User: How can a nanobody cover a site made largely of greasy side chains on β-strands while still satisfying its polar groups? The target is a GIN domain-containing protein from Acinetobacter junii.

Target: GYYLSMILFCMLAAGNINLSGRIKNVDAKLSGTGTINLKNLICDIATLKLSGVGTIKSHVIESVTAKVSGVGDIKIYGNPIERNVSKSGLGKIKFK

Starting nanobody: QVQLVESGGGLVQPGGSLRLSCVDSRSLSSYEQMNWYRQAPGKERELVAALLSDGGAIYADSVKGRFTISRDNAKNTVYLQMRDLKPEDTAVYYCNLIDRRTGRETPWGQGTQVTVSS

Computed backbone of the complex, before any changes:
Amino acid sequence: GYYLSMILFCMLAAGNINLSGRIKNVDAKLSGTGTINLKNLICDIATLKLSGVGTIKSHVIESVTAKVSGVGDIKIYGNPIERNVSKSGLGKIKFK
Amino acid sequence: QVQLVESGGGLVQPGGSLRLSCVDSRSLSSYEQMNWYRQAPGKERELVAALLSDGGAIYADSVKGRFTISRDNAKNTVYLQMRDLKPEDTAVYYCNLIDRRTGRETPWGQGTQVTVSS
């Protein structure tokens, strides 16, 4: 089946992550250079941290916590109800 | 300290199969998540498969239906069963585990070369 009840951890120092499906929780950290593309991985709750250079895309339907302290964008799809965002770098947090 | 050893790579024809192994010195219960990555020449490293603590598995679209990630706790081994191999699967394959206590990934090993060529 496609239902996963636990947390997917995505940690990227260099390279690319591109996943699809359905999961309950996502914890994604981009600390180097690259792309974490979870646009087609629908999750309920996500924690997204961009401290490096690049892009994080995530589809979140309930709650997202997102922080940009590096350079680049976090793009959040799914119109989550709860939104906790902070920015201390040159990037943007965008809701699509 | 932590030493992951990948093995099982080799030269195979298109359509063939290989099973990669990743052996760790510590019990697999020490890890929250087990991953396989690959890196082809001239390309960035990419995540291929992730095995979650509840036994669920997530795959890159390019390998869904062809690759299966699994584990054997008694042998402290994570597997990647690869079927219907294609030339674009040619790469060095690396396993990488996420420590349950620290949340950090294990250091990269040397990997194991998979070459798919007619």

Model: It needs nonpolar surfaces that fit, plus well-placed hydrogen-bond partners. All structures and outcomes here are computed predictions, not measurements. Numbering is sequential along each chain, with no antibody scheme. Substitutions are always in the binder, and each mutant is built on the reference, the best design so far.

User: Evaluate Y59→L. This CDR2 tyrosine only grazes target L19.

Model: It probably matches the reference, which stays unchanged. Leucine brushes target L19 and S20, so neither side chain seems to contribute much.

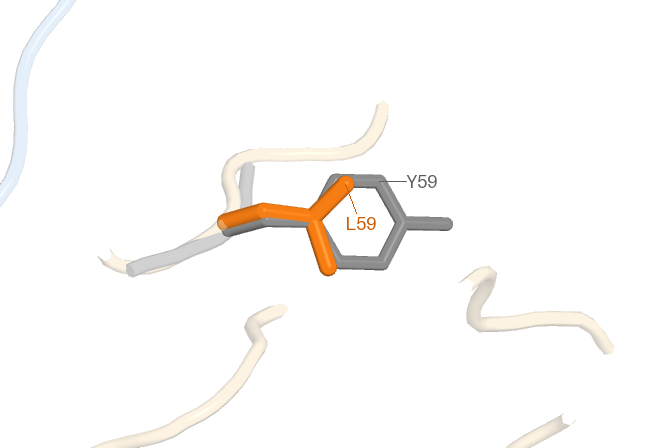
Y59→L, with no target residue near enough to draw; close-ups show old side chains gray, new ones orange and target residues blue. These views use one predicted model apiece and draw its polar contacts as dashes; the text goes by what most predictions agree on, which may be fewer bonds.

User: Q33 in CDR1 lies against target F9 and hydrogen-bonds to its backbone. Does Q33→L outperform the reference?

Model: No, it is predicted to do far worse, with no reliable binding pose. Leucine cannot form that hydrogen bond, which may be what positions the loop.

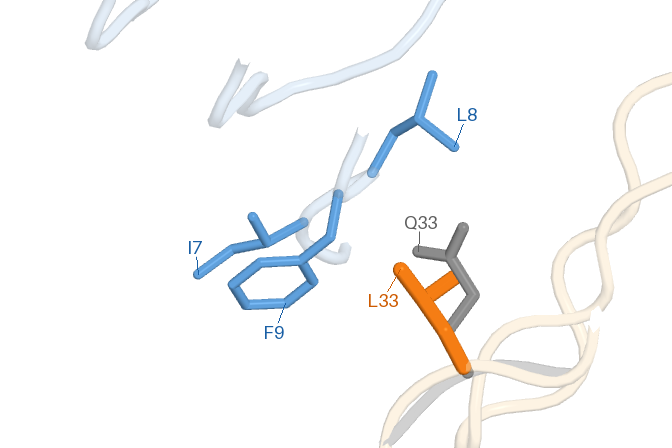
Q33→L overlaid on the reference pose, near target I7, L8 and F9.

User: D54 in CDR2 hydrogen-bonds to the backbone of target S5 and rests on target M6. Could D54→S weaken the interaction?

Model: Yes, it likely does. Serine keeps the M6 contact but loses the hydrogen bond, perhaps because it is too short.

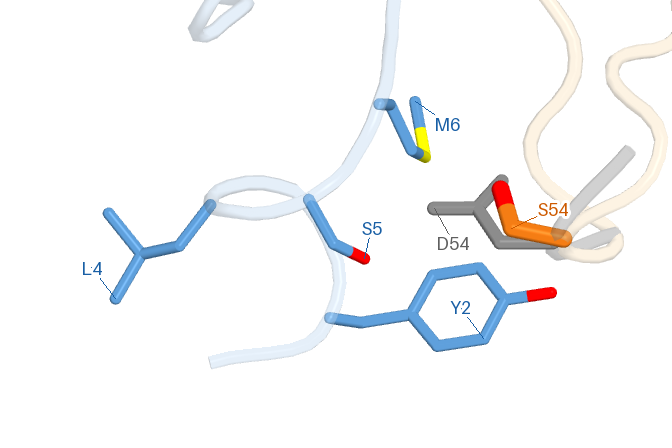
D54→S beside target Y2, L4, S5 and M6.

User: I need a binder at least as good as the reference. Does A57→V/I58→A clear that bar? A57 has no steady contact, while I58 sits against target L8 and L19.

Model: No, it is predicted to fall far short, and the model cannot place it confidently. Shrinking I58 plausibly leaves a hydrophobic gap, though valine at 57 may share the blame.

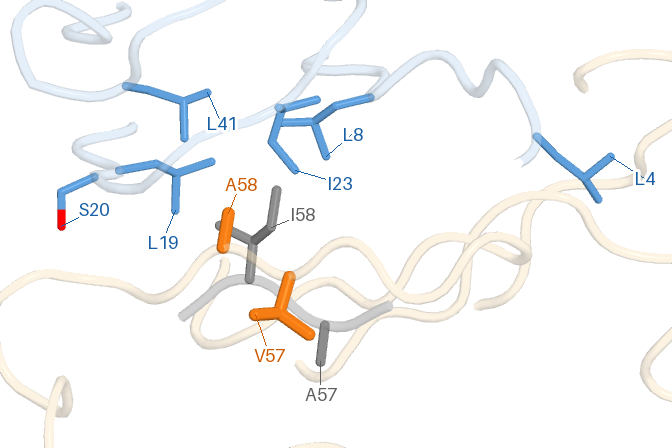
A57→V/I58→A near target L8, L19, I23 and L41.

User: Evaluate E105→L. This CDR3 glutamate lies against target M11.

Model: It probably outperforms the reference, and replaces it. Leucine keeps the contact, and a hydrocarbon likely suits methionine better than a carboxylate that is costly to desolvate. Binder D54 also shifts its packing from target M6 to S5.

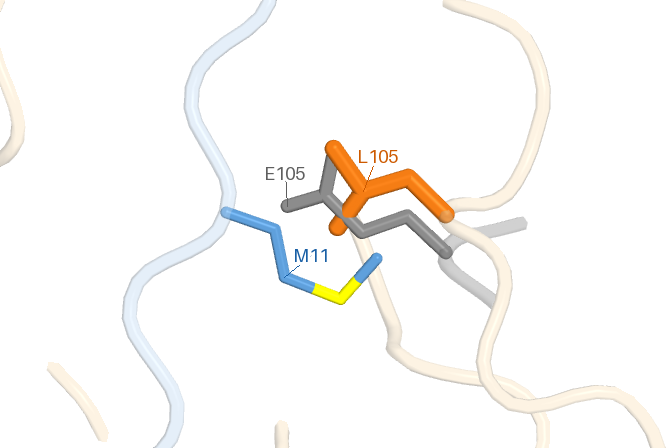
E105→L beside target M11.

User: Y59 now grazes target L19 and S20. Does Y59→L outperform this new reference?

Model: No, here it is predicted to underperform. Leucine makes the same faint contacts, but binder D54 loses a hydrogen bond it has in this reference, to the backbone of target M6. The local contacts do not explain why.

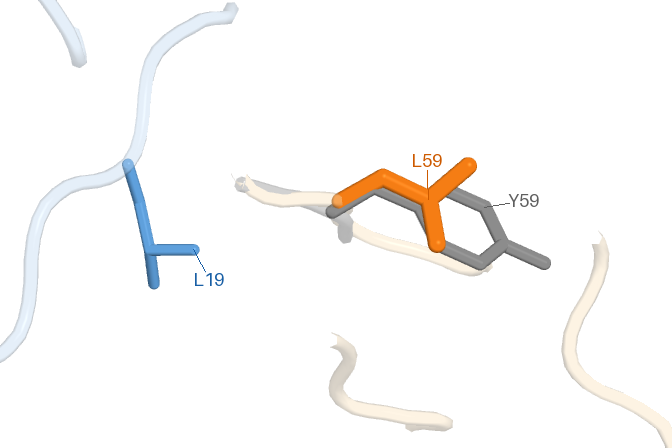
Y59→L near target L19.

User: Could E32→L/D54→Y weaken the interaction? E32 leans on target F9, and D54 packs against target S5 while hydrogen-bonding to it and to the M6 backbone.

Model: Yes, it likely does. L32 still meets F9 and Y54 still meets S5, but the hydrogen bonds vanish. That loss would echo the serine mutant, although the effect of L32 cannot be separated.

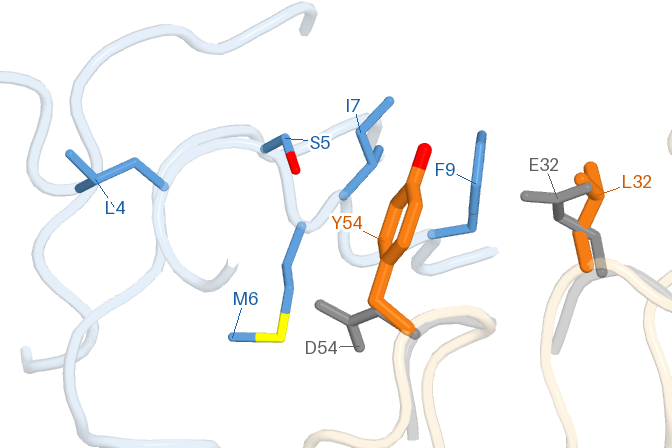
E32→L/D54→Y near target S5, M6 and F9.

User: A50 in CDR2 just reaches target L8, and L52 sits firmly against it. Is A50→L/L52→H at least as good as the reference?

Model: No, it is expected to fall far short, and no dependable pose emerges. Leucine may crowd position 50, or polar histidine may suit L8 poorly.

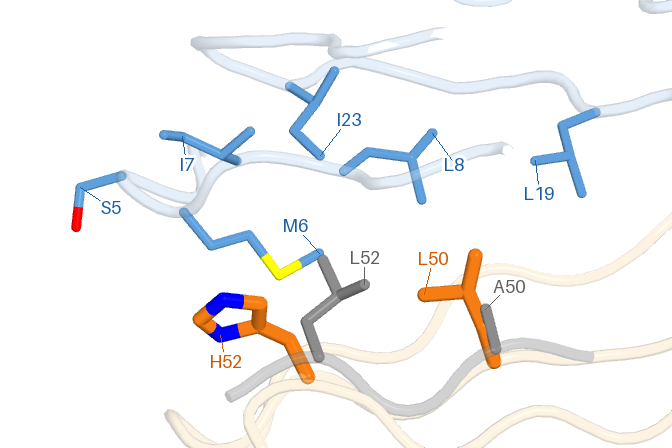
A50→L/L52→H around target M6, I7, L8 and L19.

User: Evaluate E32→D/A50→E, where the original residues lean on target F9 and brush target L8, respectively.

Model: It probably underperforms by a wide margin, and its placement is uncertain. Glutamate could force bulk and charge beside L8, while the shorter aspartate might lose F9. Either could be responsible.

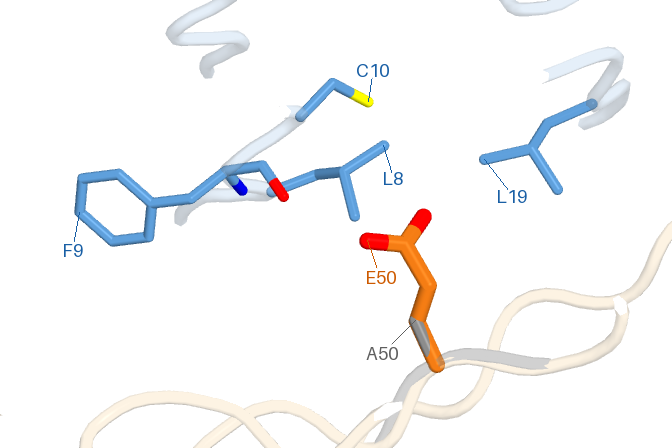
A50→E overlaid on the reference pose, near target L8, F9, C10 and L19.

User: I98 in CDR3 spans target F9 and M11. Does I98→V outperform the reference?

Model: No, it is predicted to underperform. Valine keeps M11 but loses F9, suggesting that isoleucine's extra carbon supplies the reach. Binder D54 also slips from target S5 to M6 and loses its hydrogen bond to the M6 backbone.

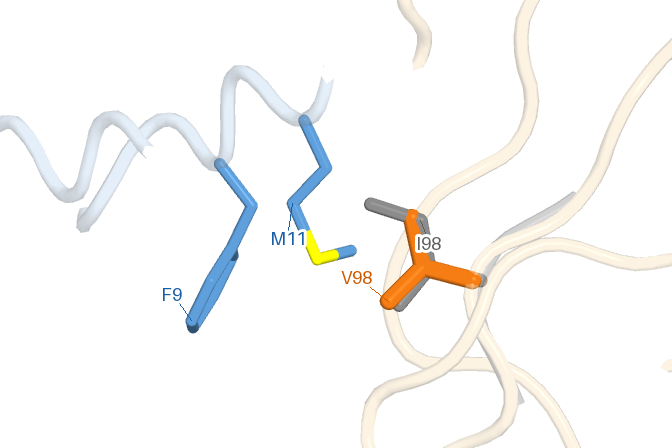
I98→V beside target F9 and M11.

User: L52 rests on target L8, and L105 on target M11. Could L52→Y/L105→Y weaken the interaction?

Model: Yes, likely by a lot, leaving no trustworthy pose. The rings may be too bulky for spaces that accept leucine, but the pair does not reveal which matters.

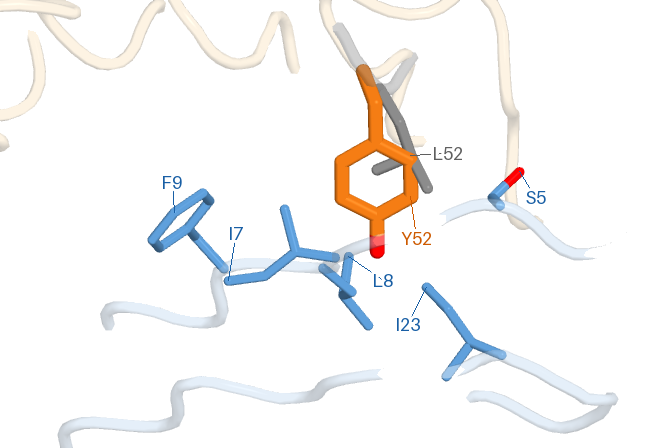
L52→Y overlaid on the reference pose, near target I7, L8, F9 and I23.

User: G103 in CDR3 hardly reaches target M11. Does G103→M at least equal the reference?

Model: Yes, it is predicted to surpass it and becomes the reference. Methionine settles against target F9 and M11, probably covering nonpolar surface that glycine leaves open.

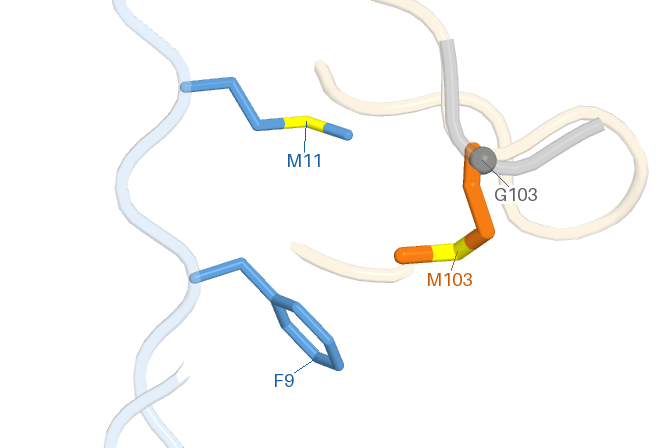
G103→M beside target F9 and M11.

User: Evaluate L52→M/D54→M. L52 contacts target L8, while D54 rests on target S5 and hydrogen-bonds to the M6 backbone.

Model: It probably underperforms the reference. M52 spreads across target I7, L8 and I23, but M54 only skims S5 and loses the hydrogen bond. That loss may outweigh the wider contact, consistent with the earlier mutants at 54, though neither substitution is isolated.

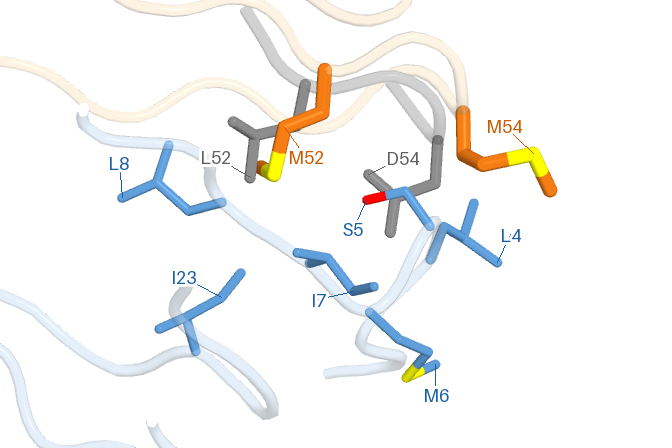
L52→M/D54→M near target S5, M6, I7, L8 and I23.

User: A57 makes no lasting contact with the target. Does A57→M outperform the reference?

Model: No, they are predicted to perform alike, so alanine stays. Methionine finds no steady partner either. This tolerance hints that I58→A drives the loss in the earlier pair, although valine is a different shape.

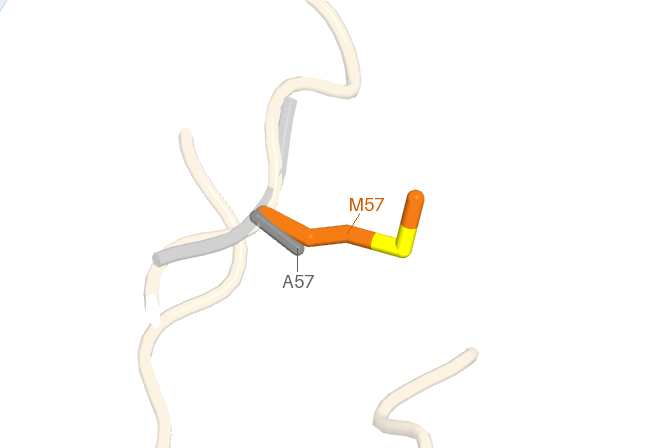
A57→M, with no target residue near enough to draw.

User: Could I58→L/L105→V weaken the interaction? I58 now contacts target L8, L19 and I23, and L105 contacts target M11.

Model: Unlikely; it is predicted to strengthen it, and both substitutions carry forward. L58 keeps L8 and L19 while trading I23 for target L41, and V105 stays on M11. The reshaped hydrocarbons may fit more snugly, but neither can take the credit alone.

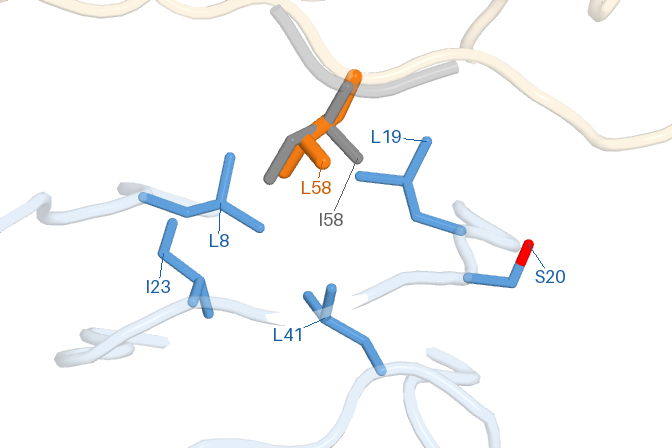
I58→L near target L8, L19, S20, I23 and L41.

User: A50 lightly touches target L8, and G56 has no steady contact. Does A50→Y/G56→A hold up against the reference?

Model: No, it is predicted to fall far short, without a convincing pose. Tyrosine may not fit, as with the other larger residues at 50, or the loop may need glycine's flexibility at 56.

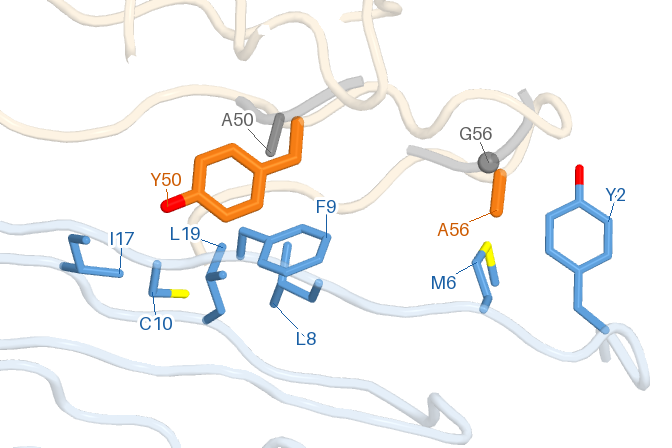
A50→Y/G56→A near target M6, L8, F9, I17 and L19.

User: Which design comes out best, and what does this target want?

Model: Relative to the start, the best carries I58→L/G103→M/E105→V. It is predicted to bind far better, with a confidently modelled interface.

Final nanobody: QVQLVESGGGLVQPGGSLRLSCVDSRSLSSYEQMNWYRQAPGKERELVAALLSDGGALYADSVKGRFTISRDNAKNTVYLQMRDLKPEDTAVYYCNLIDRRTMRVTPWGQGTQVTVSS

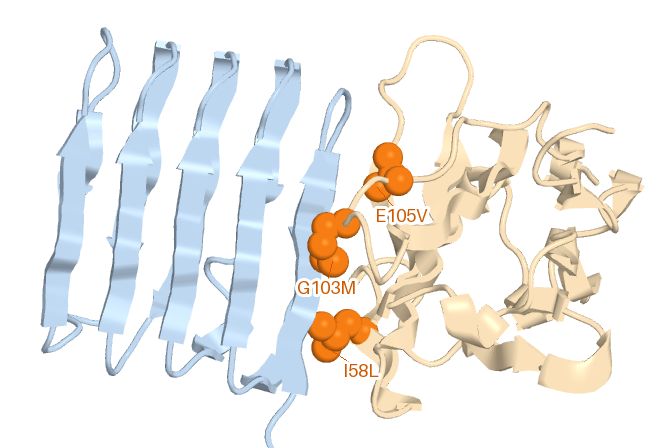
The final complex, with the target pale blue, the binder pale orange and the side chains that differ from the start as orange spheres.

The predictions favor nonpolar, nonaromatic side chains around target F9 and M11: isoleucine at binder 98, methionine at 103 (finally resting on F9 alone), and valine or leucine at 105. They also favor binder L52 against target L8, and L58 against target L8, L19 and L41.

Polar residues matter too. The predictions favor keeping binder Q33 for its hydrogen bond to the target F9 backbone, with E32 alongside. Every mutant replacing binder D54 fares worse, although it is not among the final design's main contacts.

The framework supplies further contacts, none probed by substitution. Binder R45 and L47 pair backbone to backbone with target N16, and L47 also covers target I17 and L19. Binder E44 hydrogen-bonds to target N16, and binder D61 and K64 to target S20.

The predictions argue against trading hydrogen bonds for hydrophobic bulk or shortening binder I98. Less certainly, since the evidence comes from paired substitutions, they disfavor enlarging A50, putting rings at 52 or trimming 58 to alanine. The substitutions tried at 57 and 59 offer no predicted gain.